# Substitutions in a nanobody designed against ribosomal protein bS6

The target was small ribosomal subunit protein bS6 from Cyanophyceae.

Target sequence: MSHSYELVYILRPDLTEEQVQQVVNKYRDLLIEQKAEDVQIKIWGKRRLAYPIAKHQDGTYVQVNYTGDGTQVAPVERAMRLSDEVIRYLTIKLEEKKSAAKASESAQADKAEV

Starting nanobody, numbered sequentially along the chain: ELQLVESGGGLVQAGGSLTVSCAASGFTTGIDVMGWSRQAPGKERELVAAIYLGVFTGYADTVKGRFTISRDNAKNTLYLQMNSLKPEDTAMYYCAASKARSTTEYGGNFDYWGQGTQVTVSG

Backbone model:
């Protein structure tokens, strides 16, 4: 039921460091309110965009990893869609860590082939 | 409309290295996810590596540490550098791309696909 998620988003480049931190804290708090666990945040800083967004050539990139049941995604993305600060966002549902089960299946398959 | 053309596939010895490329042409604005998927005969297509928003990368566990995805924005070209190749890496490798959407699942619901380039690892 629980999965790892990675939320990546881009903020307008004209925000100050304090404004960036306020926005990052807002979405961290929203994730926690939505019962996300193990919220890890990396602020990558201002970088050139792969293509212009809203006439900006740069943006501030933020990466968030969290554990949740998926109920966090819609409210967080809705908040970002309605914001003035977030110019792009993307949530990635990562594969569960099934290493023991996957290793068992892979070992079986490897024996059959190798 | 966006077109993806892979190249660089071929036959390589186990332990060897190979780089596959994907040239993107046409309308590329708004393409936020690009990646490589592979399909071996009789197997389902699996995501190998992806690059998100031009910066963030993710890899399947089976290729972590051996494969590197990158993008040359000036040429709109996606690369997959494959090192320490194993016979299990033998597959048709497809370039794929999509616009950003609400929640992207690992394993890839991509909007655009290339024709594929064959990678065969022998020995």
């Amino acid at each position: 039921m629980s999965h790892s998620y990675e939320l990546v988003y881009i903020l307008r480049p004209d925000l100050t460091e304090e404004q960036v931190q306020q926005v990052v804290n807002k979405y961290r708090d929203l994730l926690i309110e939505q019962k996300a666990e193990d919220v890890q945040i990396k602020i990558w800083g201002k970088r050139r965009l792969a293509y212009p967004i809203a006439k900006h050539q740069d943006g501030t990139y933020v990466q968030v990893n969290y554990t949740g049941d998926g109920t966090q995604v819609a409210p967080v993305e809705r908040a970002m869609r309605l914001s003035d600060e977030v110019i792009r966002y993307l949530t990635i549902k990562l594969e569960e860590k099934k290493s023991a089960a996957k290793a068992s299946e892979s070992a079986q398959a490897d024996k059959a082939e190798v | 409309e966006l077109q993806l053309v892979e190249s660089g596939g071929g036959l390589v010895q186990a332990g060897g290295s190979l780089t596959v490329s994907c040239a993107a042409s046409g309308f590329t604005t708004g393409i936020d996810v690009m990646g490589w998927s592979r399909q071996a005969p009789g197997k389902e297509r699996e995501l190998v590596a992806a690059i998100y928003l031009g910066v963030f990368t993710g890899y399947a566990d089976t290729v972590k540490g051996r494969f590197t995805i990158s993008r040359d924005n000036a040429k709109n070209t996606l690369y997959l550098q494959m090192n320490s190749l194993k016979p299990e890496d033998t597959a048709m490798y497809y370039c794929a791309a999509s616009k950003a959407r609400s929640t992207t699942e690992y394993g890839g619901n991509f909007d655009y696909w290339g024709q594929g380039t064959q990678v065969t690892v022998s020995g």

All structures and binding effects described here were predicted by computation, and none was measured.

## R101F

The CDR3 substitution R101F was predicted to impair binding, and the starting design remained the parent sequence. R101 had only grazed target L90, yet with phenylalanine the nanobody could not be placed reliably. So slight a contact did not explain the loss.

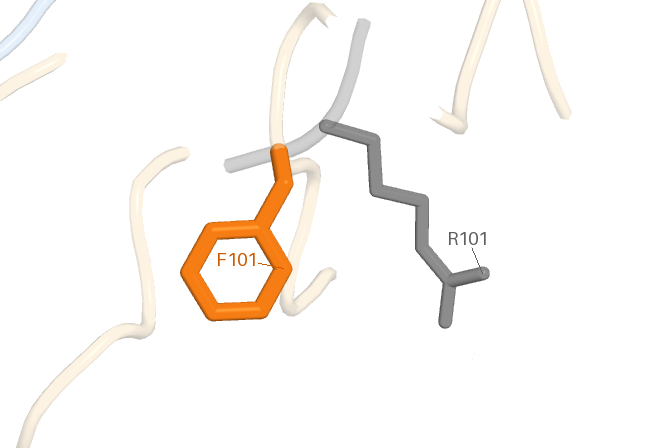
R101F, with the old side chain in gray and the new one in orange; target residues, blue in other close-ups, are too distant to appear. The close-ups each come from a single predicted structure, whose polar contacts are dashed; only those that persist from model to model count as bonds in the text.

## F56V

F56V, in CDR2, gave a better predicted binder and was carried forward. F56 had packed against target V8, W44, Y61 and Q63, whereas the smaller valine only brushed target E6 and Q63. The pose shifted: binder L53 lost its backbone hydrogen bond to target Y61 but gained packing against target R88 and L90, and binder V55 reached target V8. Removing the ring may have let the neighboring side chains settle more closely onto the target's strands.

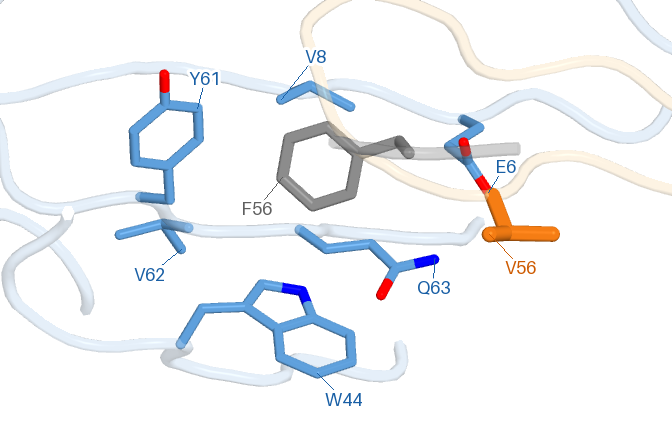
F56V with target E6, V8, W44, Y61 and Q63.

## Y106V

With Y106V in CDR3, predicted binding was greatly reduced. Y106 had formed a main-chain hydrogen bond with target K93 and rested against target L94; the variant had no well-defined binding mode. Valine retains the same backbone groups, so the loss more likely reflected a need for the larger side chain, either to cover target L94 or to support the loop.

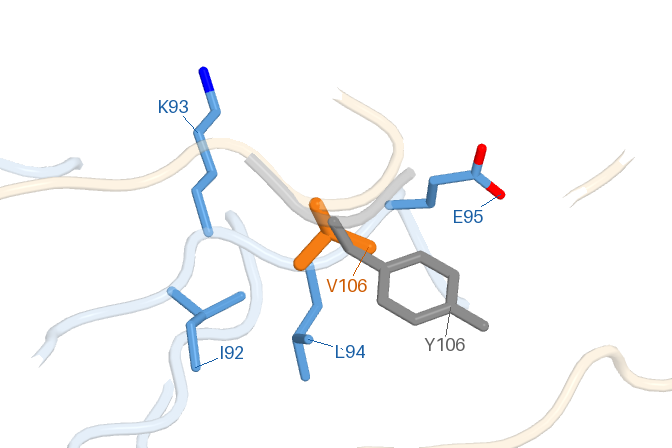
Y106V beside target I92, K93, L94 and E95.

## I31E

The CDR1 variant I31E ranked far below the parent sequence. I31 had made only marginal contact with target Y51, but glutamate left the placement of the nanobody uncertain. Exchanging a hydrophobic side chain for a charged one may have disturbed CDR1 itself, since the direct contact offered little explanation.

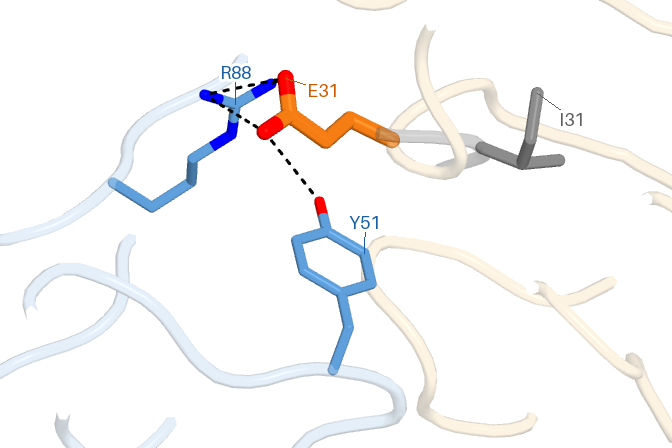
I31E near target Y51 and R88.

## I31N

I31N, at the same position, was also a much poorer predicted binder. The light contact with target Y51 again gave way to an unresolved complex. Because asparagine is neutral, charge alone could not account for both results, and a need for hydrophobic bulk at binder position 31 was the simpler inference.

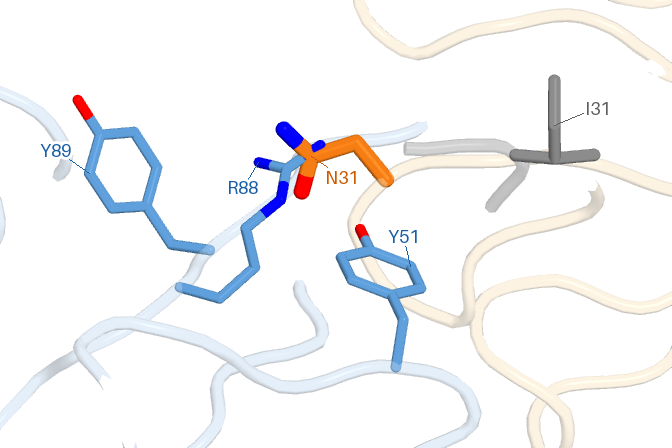
I31N overlaid on the parent's pose, with target Y51, R88 and Y89.

## L53I

L53I, in CDR2, was expected to hurt binding severely. L53 had lain against target V8, I10, R88, Y89 and L90, and its isomer yielded no dependable pose. The two side chains are similarly hydrophobic, but isoleucine branches closer to the backbone, a shape that may have suited the loop or this largely nonpolar patch less well.

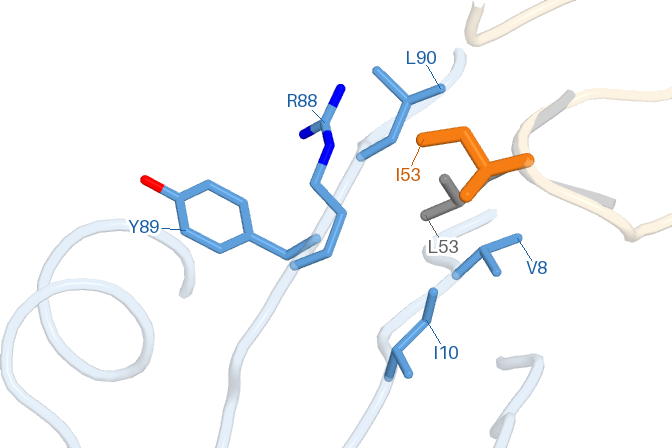
L53I superimposed on the parent's pose, among target V8, I10, R88, Y89 and L90.

## N109M

The CDR3 substitution N109M was predicted to impair binding greatly. N109 had no persistent contact with the target, yet the methionine variant could not be positioned with confidence. Interface contacts did not explain this result, although a role for asparagine in shaping CDR3 was possible.

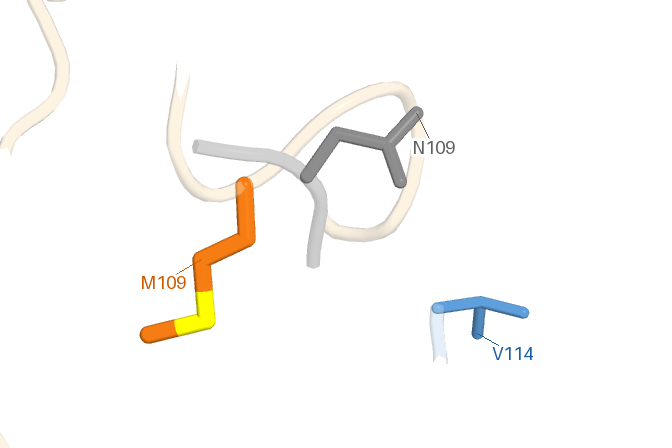
N109M laid onto the parent's pose, with target V114.

## G30N

G30N, in CDR1, ranked much lower than the parent sequence. G30 had just skimmed target Y51, and no convincing complex emerged with asparagine. Glycine fits tight spaces and permits unusual backbone angles, either of which may have mattered here.

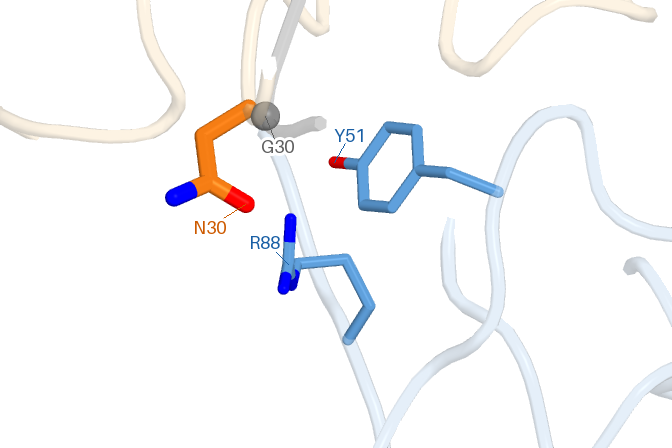
G30N near target Y51 and R88.

## T29D

Predicted binding was reduced by T29D, also in CDR1. Both threonine and aspartate packed against target Y51, so no lost contact accounted for the difference. A carboxylate is costly to shield from water and may have been a less suitable neighbor for the aromatic ring.

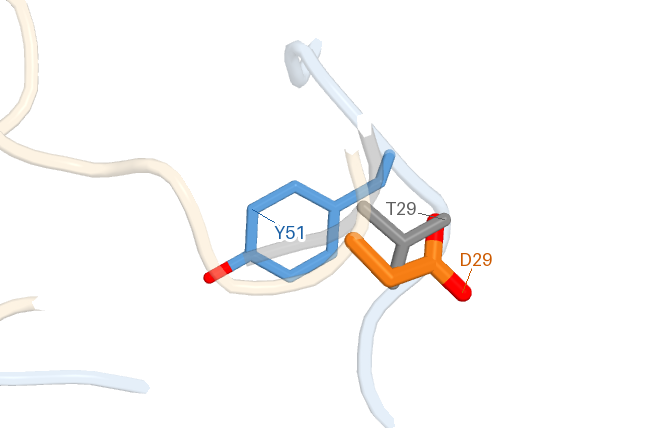
T29D beside target Y51.

## V55Q+S102Y

Combining V55Q in CDR2 with S102Y in CDR3 produced a far poorer predicted binder. In the parent, V55 had packed against target V8, W44 and Q63, while S102 hydrogen-bonded to target E77. The variant had no reliable bound arrangement. Added polarity at binder position 55 or added bulk at 102 could have been responsible, but the effects could not be separated.

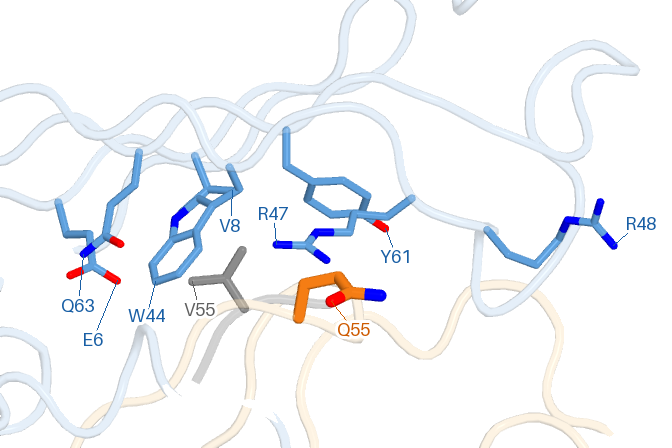
V55Q with surrounding target residues, including V8, W44, R47, Y61 and Q63.

## G58R+S102G

G58R in CDR2 together with S102G in CDR3 was predicted to improve binding, and this variant became the parent sequence. Whereas G58 had no stable target contact, arginine formed a salt bridge with target E6 and packed against target L94, interactions suited to its charged tip and long aliphatic stem. G102 gave up the serine's hydrogen bond to target E77 and only lightly touched target L90 and T91.

The pose also moved. Binder L53 regained its backbone hydrogen bond to target Y61, binder V56 gained packing against target V8, and binder V55 exchanged target V8 and Q63 for R47. The salt bridge was a plausible contributor, but neither substitution was examined alone.

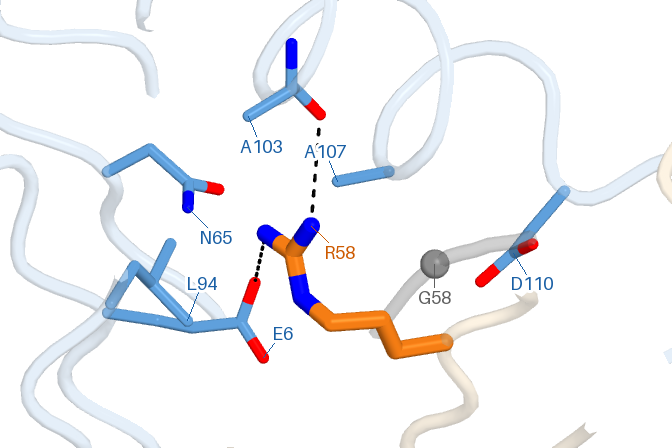
G58R with nearby target residues, including E6, N65 and L94.

## T57I

T57I, in CDR2, ranked far lower than the new parent sequence. Threonine had made glancing contact with target W44, and isoleucine made no lasting contact at all. This small change did not explain so large an effect; the hydroxyl may instead have served the nanobody's own structure.

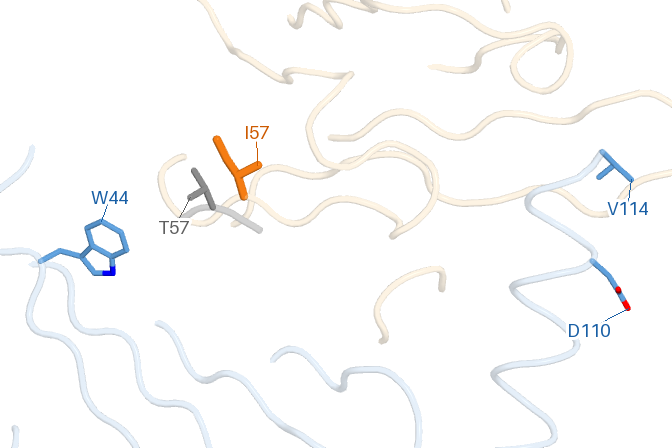
T57I with target W44, D110 and V114.

## V56L

The CDR2 substitution V56L was expected to hurt binding. V56 had by now settled against target V8, W44 and Q63. Leucine kept V8 and Q63 and reached target E6 and I92, but left W44. Binder L53 also lost its packing against target I10 and its backbone hydrogen bond to target Y61, and binder V55 parted from target R47. As with phenylalanine, a side chain larger than valine appeared to make its own contacts at its neighbors' expense.

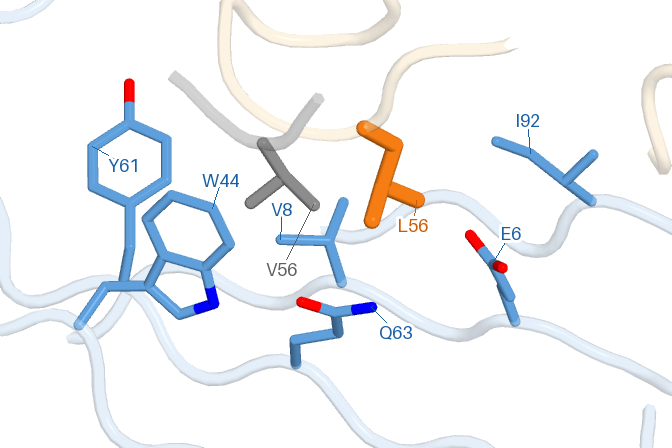
V56L among target E6, V8, W44, Y61, Q63 and I92.

## L53I+T57N

The CDR2 double variant L53I+T57N was a poorer predicted binder. I53 preserved leucine's packing against target V8, I10 and L90 and the backbone hydrogen bond to target Y61, but packed against Y61 in place of target R88. N57 lacked threonine's slight contact with target W44. In addition, binder V55 lost target R47 and binder V56 lost target Q63.

Isoleucine at position 53 was thus compatible with a defined pose here, unlike in the single variant. Because the parent sequence had changed in between, the milder loss could not be credited to T57N.

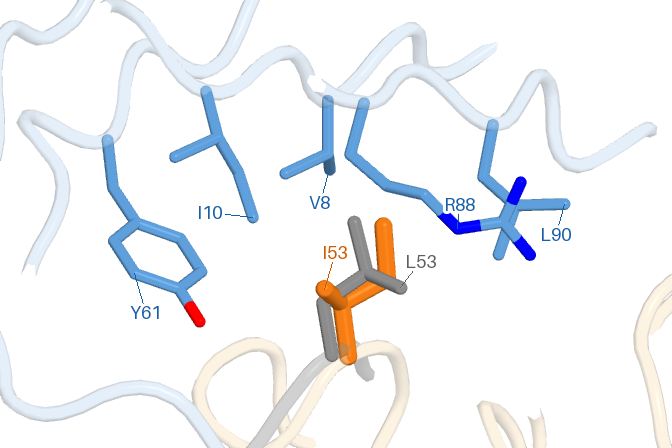
L53I with target V8, I10, Y61, R88 and L90.

## A100S

Predicted binding was essentially unchanged by A100S in CDR3, and the substitution was not retained. Alanine had packed against target L90, while serine only brushed target R88 and L90. Close packing by this small side chain therefore seemed to contribute little.

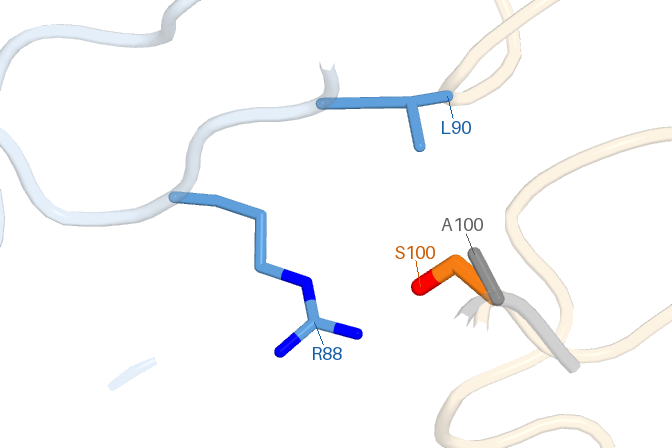
A100S beside target R88 and L90.

## T104W

The CDR3 variant T104W ranked higher and became the parent sequence. Tryptophan kept threonine's main-chain hydrogen bonds with target T91 and K93 and added packing against target I92. Elsewhere, binder Y52 gained contact with target E6 and V8, while binder A100 no longer packed against target L90. The indole probably helped by covering hydrophobic surface next to the existing backbone pairing.

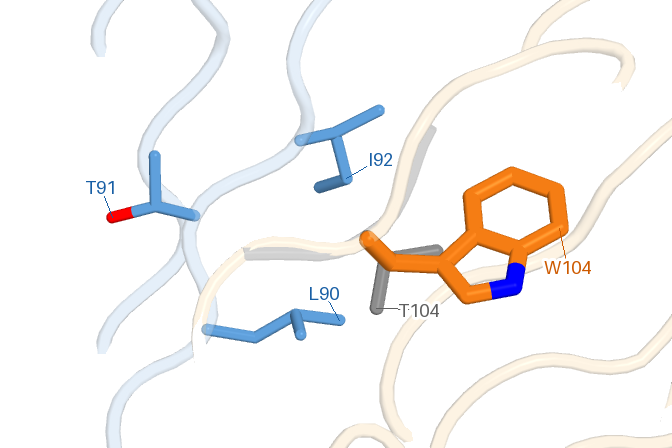
T104W with target L90, T91 and I92.

## Y52K

Y52K, in CDR2, was predicted to impair binding severely. Y52 had packed against target E6, V8, L90 and I92. Lysine kept L90 and I92 and formed a salt bridge with E6, but lost V8, and the pose shifted. The charge pair apparently could not replace the broad aromatic ring, perhaps in part because target E6 already had a partner in binder R58.

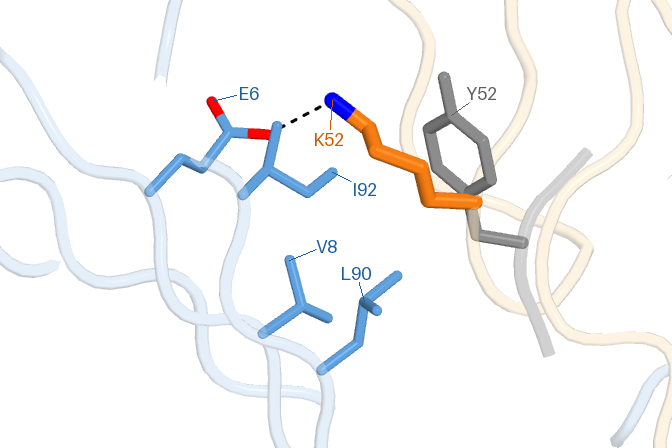
Y52K among target E6, V8, L90 and I92.

## F56V+G58R+S102G+T104W

The highest-ranked design carried F56V+G58R+S102G+T104W and was a far better predicted binder than the starting nanobody. Its interface was modelled with confidence.

Final sequence: ELQLVESGGGLVQAGGSLTVSCAASGFTTGIDVMGWSRQAPGKERELVAAIYLGVVTRYADTVKGRFTISRDNAKNTLYLQMNSLKPEDTAMYYCAASKARGTWEYGGNFDYWGQGTQVTVSG

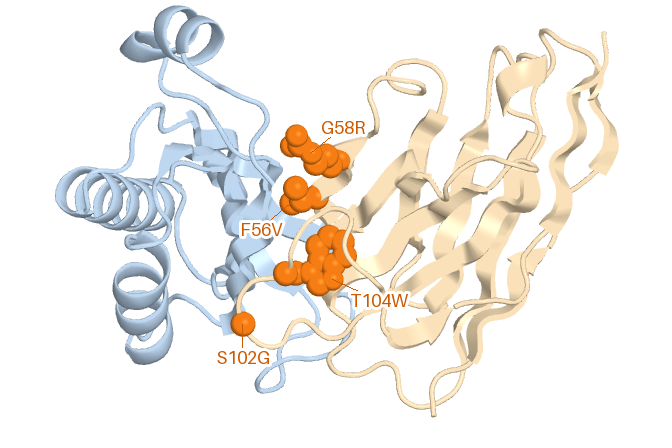
The final complex, with the target in pale blue, the binder in pale orange and the side chains that differ from the start as orange spheres.

Overall, the predictions favored a binder that covered the target's strands with closely fitted hydrophobic side chains. In CDR2, this meant an aromatic ring at 52 over target V8, L90 and I92, leucine at 53 against target V8, I10 and Y61, and compact valines at 55 and 56 beside target W44. Arginine at 58, bridging to target E6, was favored in combination with glycine at 102.

In CDR3, the preferred design paired its backbone with target T91 and K93 and placed large aromatic side chains at 104 and 106 against target I92 and L94. The target's loop was held by binder T29 and D32 at target Y51 and by framework N73 at target L49 and A50. Binder D32 also formed a salt bridge with target R88, although neither D32 nor N73 was varied.

The predictions disfavored side chains larger than valine at binder position 56, lysine at 52, isoleucine at 53, valine at 106, aspartate at 29, polar residues at 31 and the pair V55Q+S102Y. They also favored keeping binder G30, T57, R101 and N109, where the replacements tried reduced predicted binding even though the original residues made little or no contact with the target.